Antibody Fv variants against a bacterial plasmid stabilization protein

The target was a bacterial plasmid stabilization protein: MNYAARWQLVVDRDVHKTLQRFPKKDADRILSAIAEMATNPYSGDVSKMRGEREVWRRRVGPYRIFYEVLLPQRTVHIFRLVRRTSTTY

The starting Fv, numbered sequentially along each chain, was: VH: QVQLVQSGAEVKKPGASVKVSCKASGYIDYLSRYNWMRQAPGQGLEWMGWIEVLLGTTKYADKFQGRVTFTLDTSISTAYMELSRLRSDDTAVYYCARGSGGSPELAYWGQGTLVTVSS VL: DVVMTQSPLSLPVTLGQPASISCRSSQSLYLTRTITLLHWYLQKPGQSPQLLIYKVSNRASGVPDRFSGSGSGTDFTLKISRVEAEDVGVYYCMQNLGLTATFGQGTKLEIK

Predicted structure:
């Protein structure tokens, strides 16, 4: 029975470094999305990736956050953060 | 690179409370968790719990549940640990530590704060 | 409640010789198939603990390559290929899978 227990966040070092390089306004939006994931990793603009793992993608404007939902450990593992540009083919 | 600077040594009587501060240098790291440990004289490290910056969520080790409170003041990049109803066996060096962002390993450690509870 | 058991608890070593410290957990420490949350710390005399090895085998910044870590699941090893005087102190393994953390009892390394 869950009474609003939060999810543990594990964020890969490369994701943390990437976030620090983004403009503050964009970084703040991404941090807000991560906070929402710590509360409920299944809500928001998310898509489950095909495969045998609980791998998900969350959209935040031009940014994509890739994460795993690890139920036994009640952990959200954020392992990739990318920015797509309007000029990407 | 982060430096964690803790408040100075404290001498307390049984039944009192103590509040230890842990100030981080540099930028606010909203993905980090401040962990608190203690080490009684001649003993090993004991984990007390953590506070997570992003949401202010806390986790306390069962042994300390009800006696310890973790807080944050993000405006001055400082974490606090308050331990109440002190006993002589609470005499220890208290440490804060955290990772880089949301990384689970404790890469940065404070210098420690000696709390002596004298009967 | 994950129990971490270190062996040996006291480790006298001749300068220049190898040293090996074992750490065993009561439960698997896999977070994912590729990430295991087992870390090693050194506390030199009179100092705060410092991170040596994280996630089993990754050396922390500034840690000499004579330190290495290995293991999987529940059994882990820290090795020092050639012990130097500055390596004296107490070594701790630590797990932090899930919401809590547990340290091993510590292994005191001394020069004979």
């Amino acid at each position: 029975m869950n009474y609003a227990a939060r999810w543990q966040l594990v964020v890969d070092r490369d994701v943390h470094k990437t976030l620090q390089r983004f403009p503050k306004k964009d970084a703040d939006r991404i941090l807000s999305a991560i906070a929402e994931m710590a509360t409920n990793p299944y809500s928001g603009d998310v898509s489950k990736m095909r495969g045998e793992r609980e791998v998900w993608r969350r959209r935040v404007g031009p940014y994509r956050i890739f994460y795993e939902v690890l139920l036994p450990q009640r952990t959200v593992h954020i392992f990739r953060l990318v920015r797509r540009t309007s000029t990407t083919y | 690179q982060v430096q964690l600077v803790q408040s100075g040594a404290e001498v307390k009587k049984p039944g009192a409370s103590v509040k230890v501060s842990c100030k981080a240098s540099g930028y606010i790291d909203y993905l980090s968790r401040y962990n608190w440990m203690r080490q009684a004289p001649g003993q090993g490290l004991e984990w007390m719990g953590w506070i997570e910056v992003l949401l202010g969520t806390t986790k306390y080790a069962d042994k300390f549940q009800g006696r310890v409170t973790f807080t944050l003041d993000t405006s001055i990049s400082t974490a606090y640990m308050e331990l109440s109803r002190l006993r002589s066996d609470d005499t220890a060096v208290y440490y804060c530590a955290r990772g880089s962002g949301g990384s689970p390993e404790l890469a940065y450690w404070g210098q420690g704060t000696l709390v002596t509870v004298s009967s | 409640d994950v129990v971490m058991t270190q062996s040996p608890l006291s480790l006298p070593v001749t300068l220049g010789q190898p040293a090996s410290i074992s750490c065993r957990s009561s439960q698997s420490l896999y977070l994912t198939r590729t990430i295991t949350l087992l870390h090693w710390y050194l506390q030199k005399p009179g100092q705060s603990p410092q991170l040596l090895i994280y996630k089993v085998s990754n050396r922390a910044s500034g840690v000499p390559d004579r330190f290495s870590g290995s293991g999987s699941g529940t059994d882990f090893t820290l090795k020092i290929s050639r012990v130097e005087a500055e390596d004296v102190g107490v070594y701790y393994c630590m797990q932090n899978l899930g919401l809590t953390a547990t340290f091993g009892q510590g292994t005191k390394l001394e020069i004979k």

All structures and effects on binding described here were computed predictions, not measurements.

The first round changed heavy-chain leucine 55 to threonine, and predicted binding improved relative to the starting design. Both side chains rested against Ala35, in a helix of the target. A smaller, more polar residue may have suited this CDR-H2 site, although the unchanged contact did not explain the gain. The variant became the parent sequence, on which further substitutions were made.

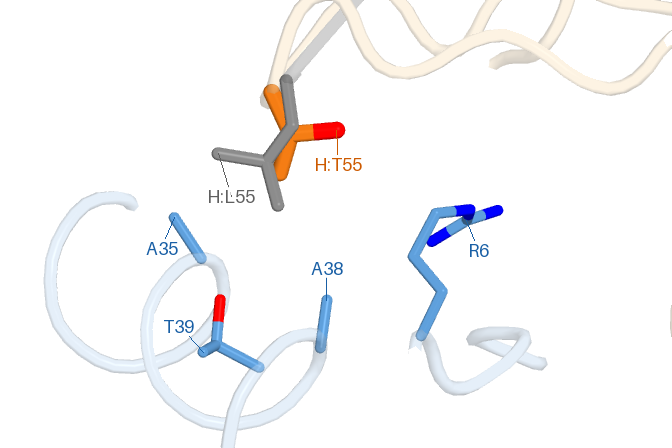
Heavy-chain leucine 55 (gray) to threonine (orange), with target Arg6, Ala35, Ala38 and Thr39 in blue. In every panel, a dashed line is a polar contact in that particular model; a bond that most other predictions lack is treated as absent in the text.

The second variant took heavy-chain glycine 101 to histidine, and its computed affinity fell below that of the parent sequence. In CDR-H3, the glycine had only grazed target His16, whereas the histidine pressed against it. Heavy-chain Leu31 also met His16 and lost target Ile34, suggesting that the added bulk disturbed nearby hydrophobic packing. Glycine was retained.

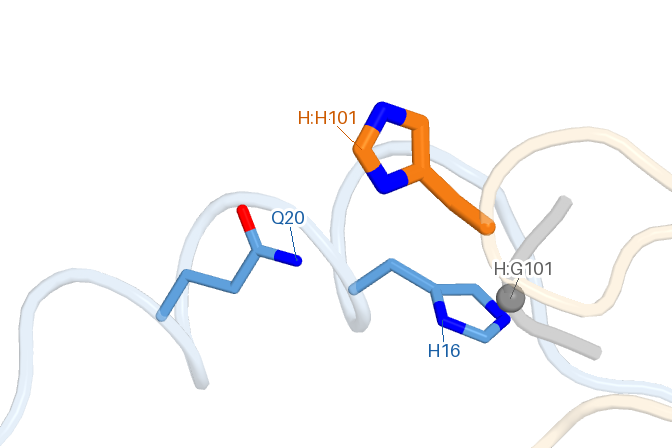
Heavy-chain glycine 101 to histidine, with target His16 and Gln20.

Light-chain tyrosine 30 to serine, in round three, was expected to come out level with the parent sequence. Either residue hydrogen-bonded to target Gln73 through its backbone, so the aromatic ring in CDR-L1 appeared dispensable. The substitution was not carried forward.

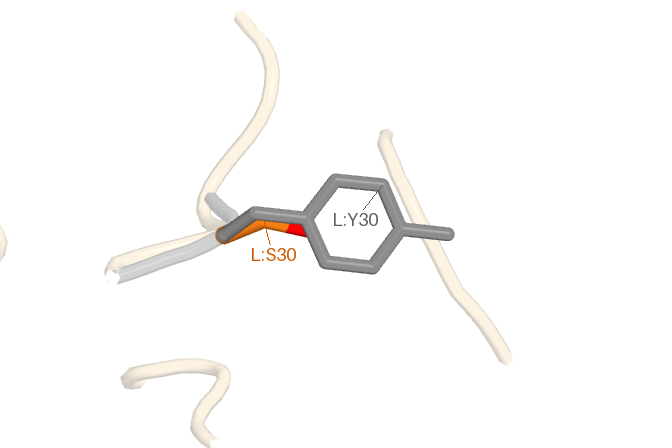
Light-chain tyrosine 30 to serine, with no target residue near enough to draw.

Round four changed heavy-chain threonine 57 to alanine, and modelled binding improved. Threonine had lain against target Arg6, while alanine sat against Ala5 in the same loop. Heavy-chain Trp50 also reached Ala5, and heavy-chain Thr58 formed backbone-to-backbone hydrogen bonds with target Tyr3 and Ala5. The smaller side chain probably let the target's N-terminal segment settle alongside CDR-H2. Ala57 joined the parent sequence.

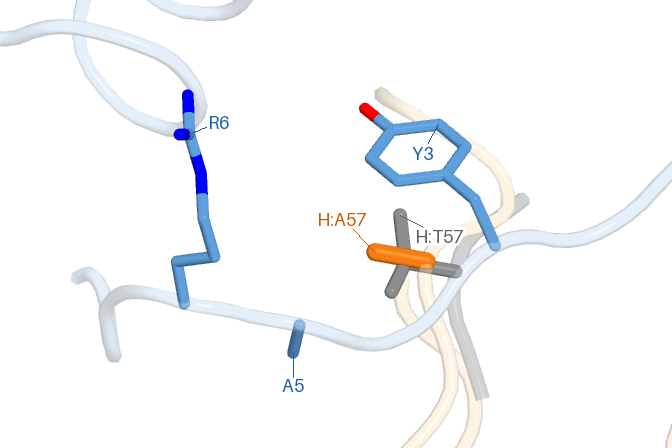
Heavy-chain threonine 57 to alanine, with target Tyr3, Ala5 and Arg6.

The fifth variant, heavy-chain glycine 101 to glutamine, had far lower predicted affinity than the parent sequence. Where glycine had brushed target Val11 and His16, glutamine leaned on His16 and hydrogen-bonded to Arg13. However, three heavy-chain residues lost contacts with the target: Leu31 with Ile34, Arg33 with the Leu9 backbone, and Thr58 with Tyr3. The local gains apparently came at the expense of the wider fit, and glycine stayed.

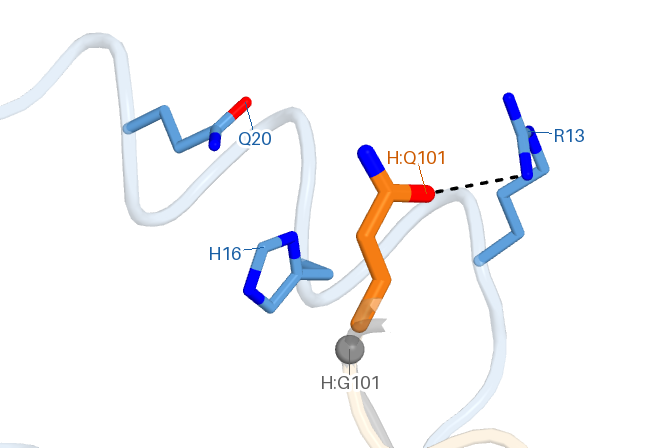
Heavy-chain glycine 101 to glutamine, with target Arg13, His16 and Gln20.

Round six combined heavy-chain glycine 56 to tyrosine with heavy-chain glycine 102 to valine, a pair predicted to fall far behind the parent sequence. Gly56 had skimmed target Asn2 and Tyr3, but tyrosine found no lasting partner. Gly102 had made a backbone-to-backbone hydrogen bond with Val11 in a target strand, which valine replaced with packing against Val10 and Val11. Heavy-chain Leu31 lost Val11 too, and CDR-H2 contacts shifted from target Ala5 to Arg6. The missing hydrogen bond was a plausible cause, but neither substitution was tried alone. Both were discarded.

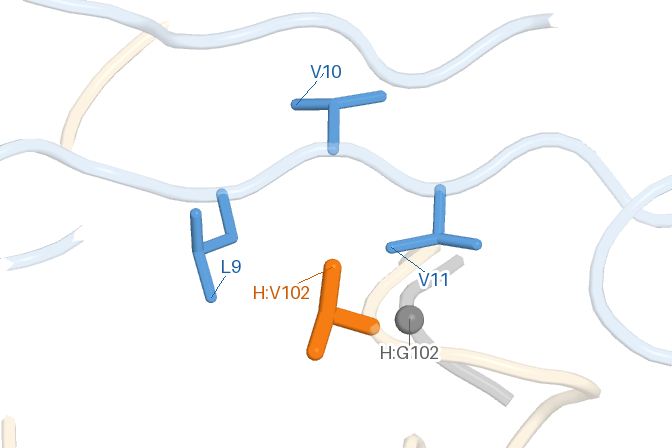
Heavy-chain glycine 102 to valine, with target Leu9, Val10 and Val11.

With light-chain glycine 98 to glutamate, in round seven, computed binding deteriorated sharply. The glycine backbone in CDR-L3 had hydrogen-bonded to target Gln8, whereas glutamate lay against Gln73. Light-chain Leu99 picked up a bond to Gln8, but heavy-chain Trp50, Ala57 and Thr58 each lost a contact with the target's N-terminal segment. A long, charged side chain seemed to fit only by rearranging the interface, and it was rejected.

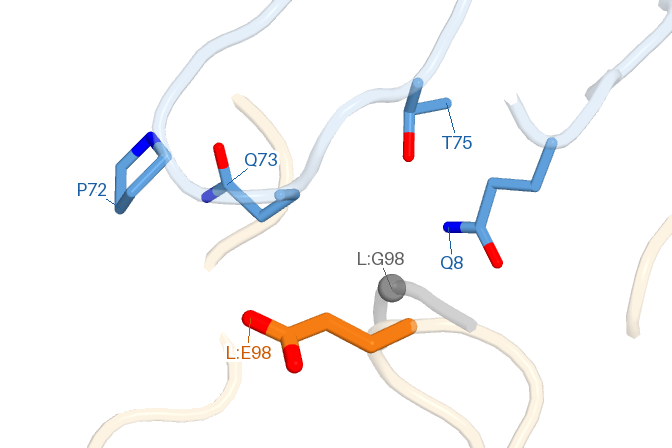
Light-chain glycine 98 to glutamate, with target Gln8, Pro72, Gln73 and Thr75.

The eighth variant carried heavy-chain glutamate 52 to leucine, and its predicted affinity rose. Both residues made only glancing contact with target Leu9 and Ala38. Removing a charge beside these nonpolar residues may have lowered the cost of shedding water. The contacts themselves did not account for the gain, since the heavy-chain Trp50 and Thr58 interactions from round four disappeared. Leu52 was carried forward.

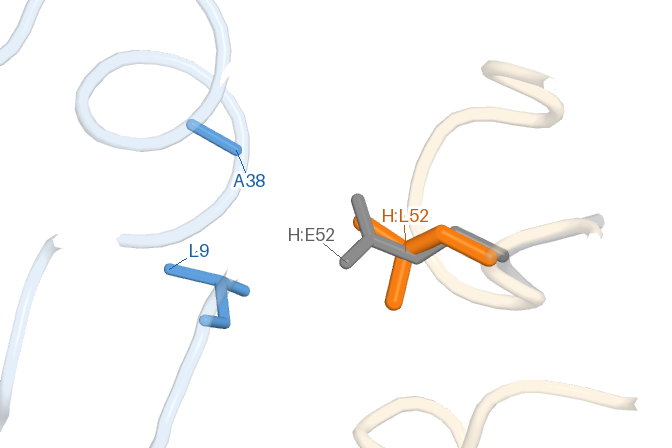
Heavy-chain glutamate 52 to leucine, with target Leu9 and Ala38.

Heavy-chain threonine 58 to glutamine and glycine 102 to valine, made together in round nine, were expected to trail the parent sequence by a wide margin. Position 58 lost the backbone hydrogen bond it then made to target Arg6. Valine touched target Val11 and His16 but again lacked glycine's bond to the strand, and light-chain Leu99 lost target Trp7. The recurrence cast suspicion on valine without isolating it. Neither substitution was kept.

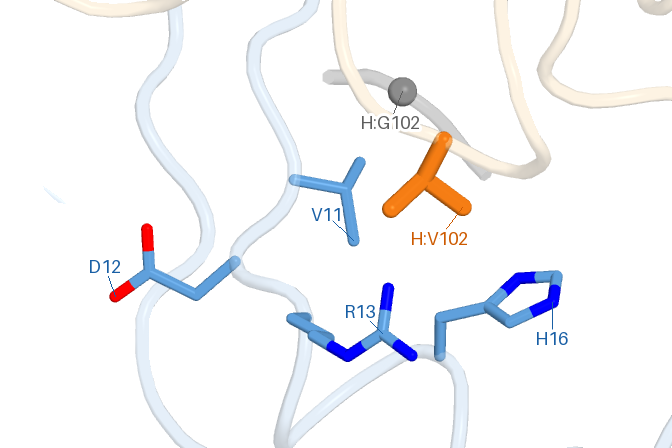
Heavy-chain glycine 102 to valine, with target Val11, Asp12, Arg13 and His16.

Round ten changed heavy-chain aspartate 29 to threonine and leucine 31 to glutamate, and modelled binding weakened greatly. In CDR-H1, threonine made fuller contact with target His16 than aspartate had. Leucine had nestled among target Val11, Leu31 and Ile34; glutamate reached only the first two, and heavy-chain Leu54 also lost Ile34. Placing a carboxylate in this hydrophobic patch was the likelier cost, though the two effects could not be separated. The parent sequence stood.

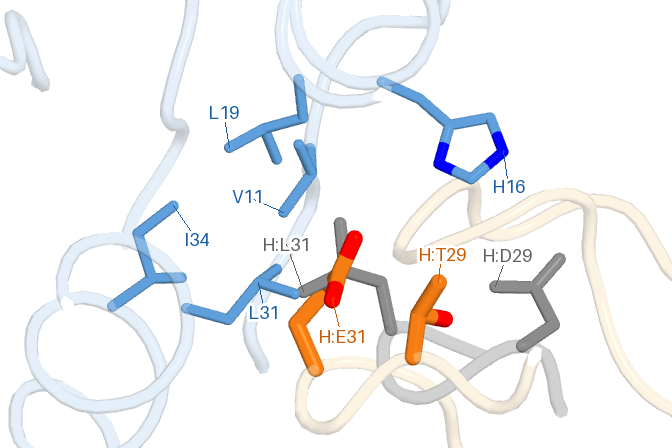
Heavy-chain leucine 31 to glutamate and aspartate 29 to threonine, with target Val11, His16, Leu19, Leu31 and Ile34.

The eleventh variant paired heavy-chain arginine 33 to glutamine with light-chain tyrosine 30 to arginine, and computed affinity increased. Heavy-chain Arg33 had hydrogen-bonded to target Gln8 and the Leu9 backbone, while glutamine scarcely reached Leu9. Light-chain Arg30 made a backbone hydrogen bond to target Gln73, which tyrosine by then only grazed. The heavy-chain Trp50 and Thr58 interactions with the N-terminal segment returned, perhaps outweighing the lost bonds and some lost light-chain packing. Neither substitution could be credited alone, and both entered the parent sequence.

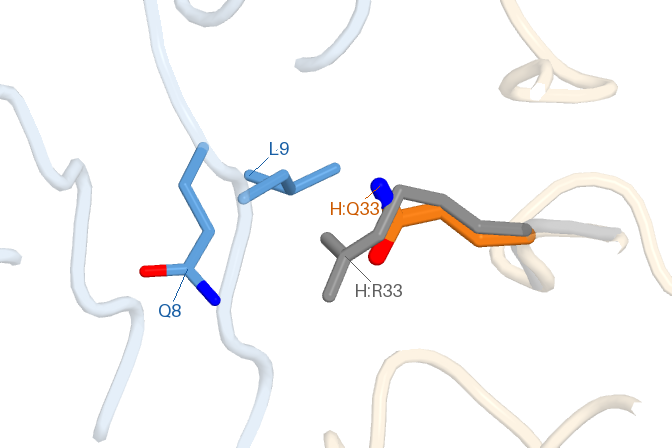
Heavy-chain arginine 33 to glutamine, with target Gln8 and Leu9.

Heavy-chain glycine 56 to methionine, in round twelve, was predicted to finish about even with the parent sequence. Glycine had lightly touched target Tyr3, and methionine did no more than brush Asn2 and Tyr3. The longer side chain seemed to find little to hold, and it was not adopted.

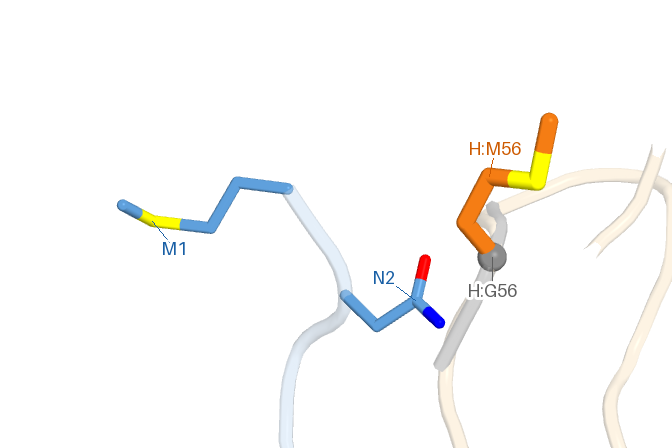
Heavy-chain glycine 56 to methionine, with target Met1 and Asn2.

Round thirteen changed heavy-chain glycine 101 to alanine, and predicted binding deteriorated. Faint contacts with target Val11 and His16 gave way to firmer packing against His16, with no loss elsewhere to explain the result. As histidine and glutamine had also fared poorly, the loop probably needed the small size or backbone freedom of glycine, which remained.

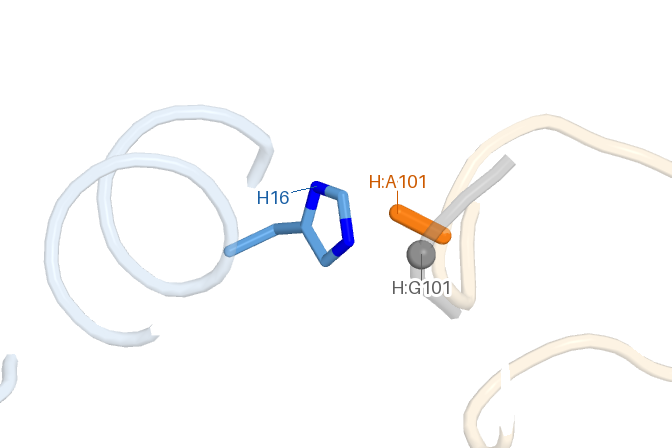
Heavy-chain glycine 101 to alanine, with target His16.

The fourteenth variant, light-chain leucine 99 to isoleucine, had lower modelled affinity than the parent sequence. Leucine had lain across target Arg6, Trp7 and Gln8, but its isomer made only marginal contacts, and heavy-chain contacts with target Tyr3, Ala5 and Val11 were lost as well. Branching nearer the backbone apparently spoiled the fit despite similar hydrophobicity. Leucine was kept.

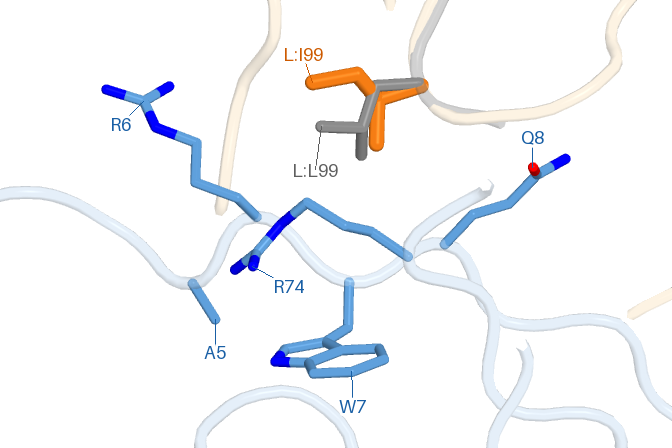
Light-chain leucine 99 to isoleucine, with target Ala5, Arg6, Trp7, Gln8 and Arg74.

Heavy-chain threonine 58 to phenylalanine, in round fifteen, was expected to roughly match the parent sequence. Phenylalanine preserved both backbone bonds to target Tyr3 and Ala5 and added packing against Asn2, Tyr3 and Ala4, while heavy-chain Glu105 lost its salt bridge to target Arg13. These changes may have cancelled, and threonine stayed.

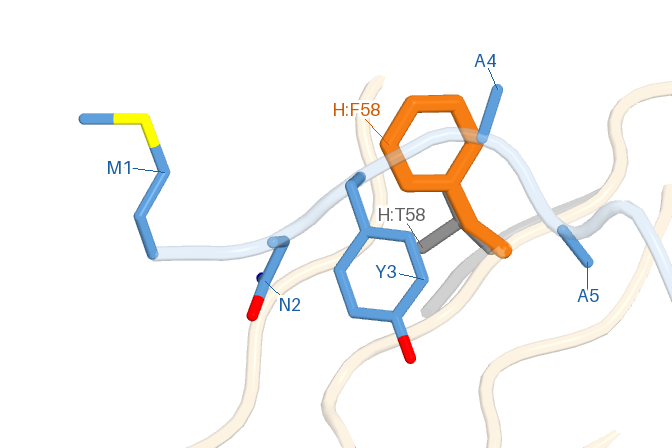
Heavy-chain threonine 58 to phenylalanine, with target Met1 through Ala5.

The best design was therefore that of round eleven, with heavy-chain Gln33, Leu52, Thr55 and Ala57 and light-chain Arg30. It was predicted to bind far better than the starting Fv, and its sequence was: VH: QVQLVQSGAEVKKPGASVKVSCKASGYIDYLSQYNWMRQAPGQGLEWMGWILVLTGATKYADKFQGRVTFTLDTSISTAYMELSRLRSDDTAVYYCARGSGGSPELAYWGQGTLVTVSS VL: DVVMTQSPLSLPVTLGQPASISCRSSQSLRLTRTITLLHWYLQKPGQSPQLLIYKVSNRASGVPDRFSGSGSGTDFTLKISRVEAEDVGVYYCMQNLGLTATFGQGTKLEIK

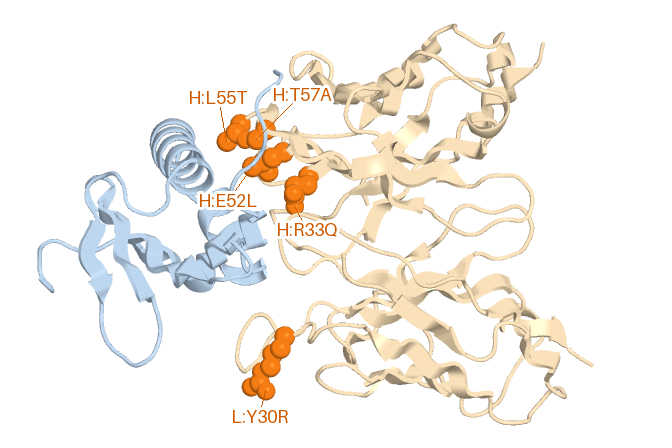
The final complex, with the target in pale blue, the Fv in pale orange and the substituted side chains as orange spheres.

Overall, the predictions favored hydrophobic side chains against target Val11, Leu31, Ile34 and Ala35, supplied by heavy-chain Tyr30, Leu31 and Leu54. In the heavy chain they also preferred leucine to glutamate at 52 and small residues at 55 and 57, with the backbone of 58 paired to target Tyr3 and Ala5 and Glu105 bridging to target Arg13. In the light chain, Leu31 covered target Leu70, Gln73 and Thr75, and position 99 called for the shape of leucine against target Arg6 through Gln8.

The predictions also favored glycine at heavy-chain 101, at light-chain 98 beside target Gln8 and, less certainly, at heavy-chain 102 beside target Val11. The changes to avoid were added bulk at these glycines, isoleucine at light-chain 99 and, probably, a charge in the hydrophobic patch.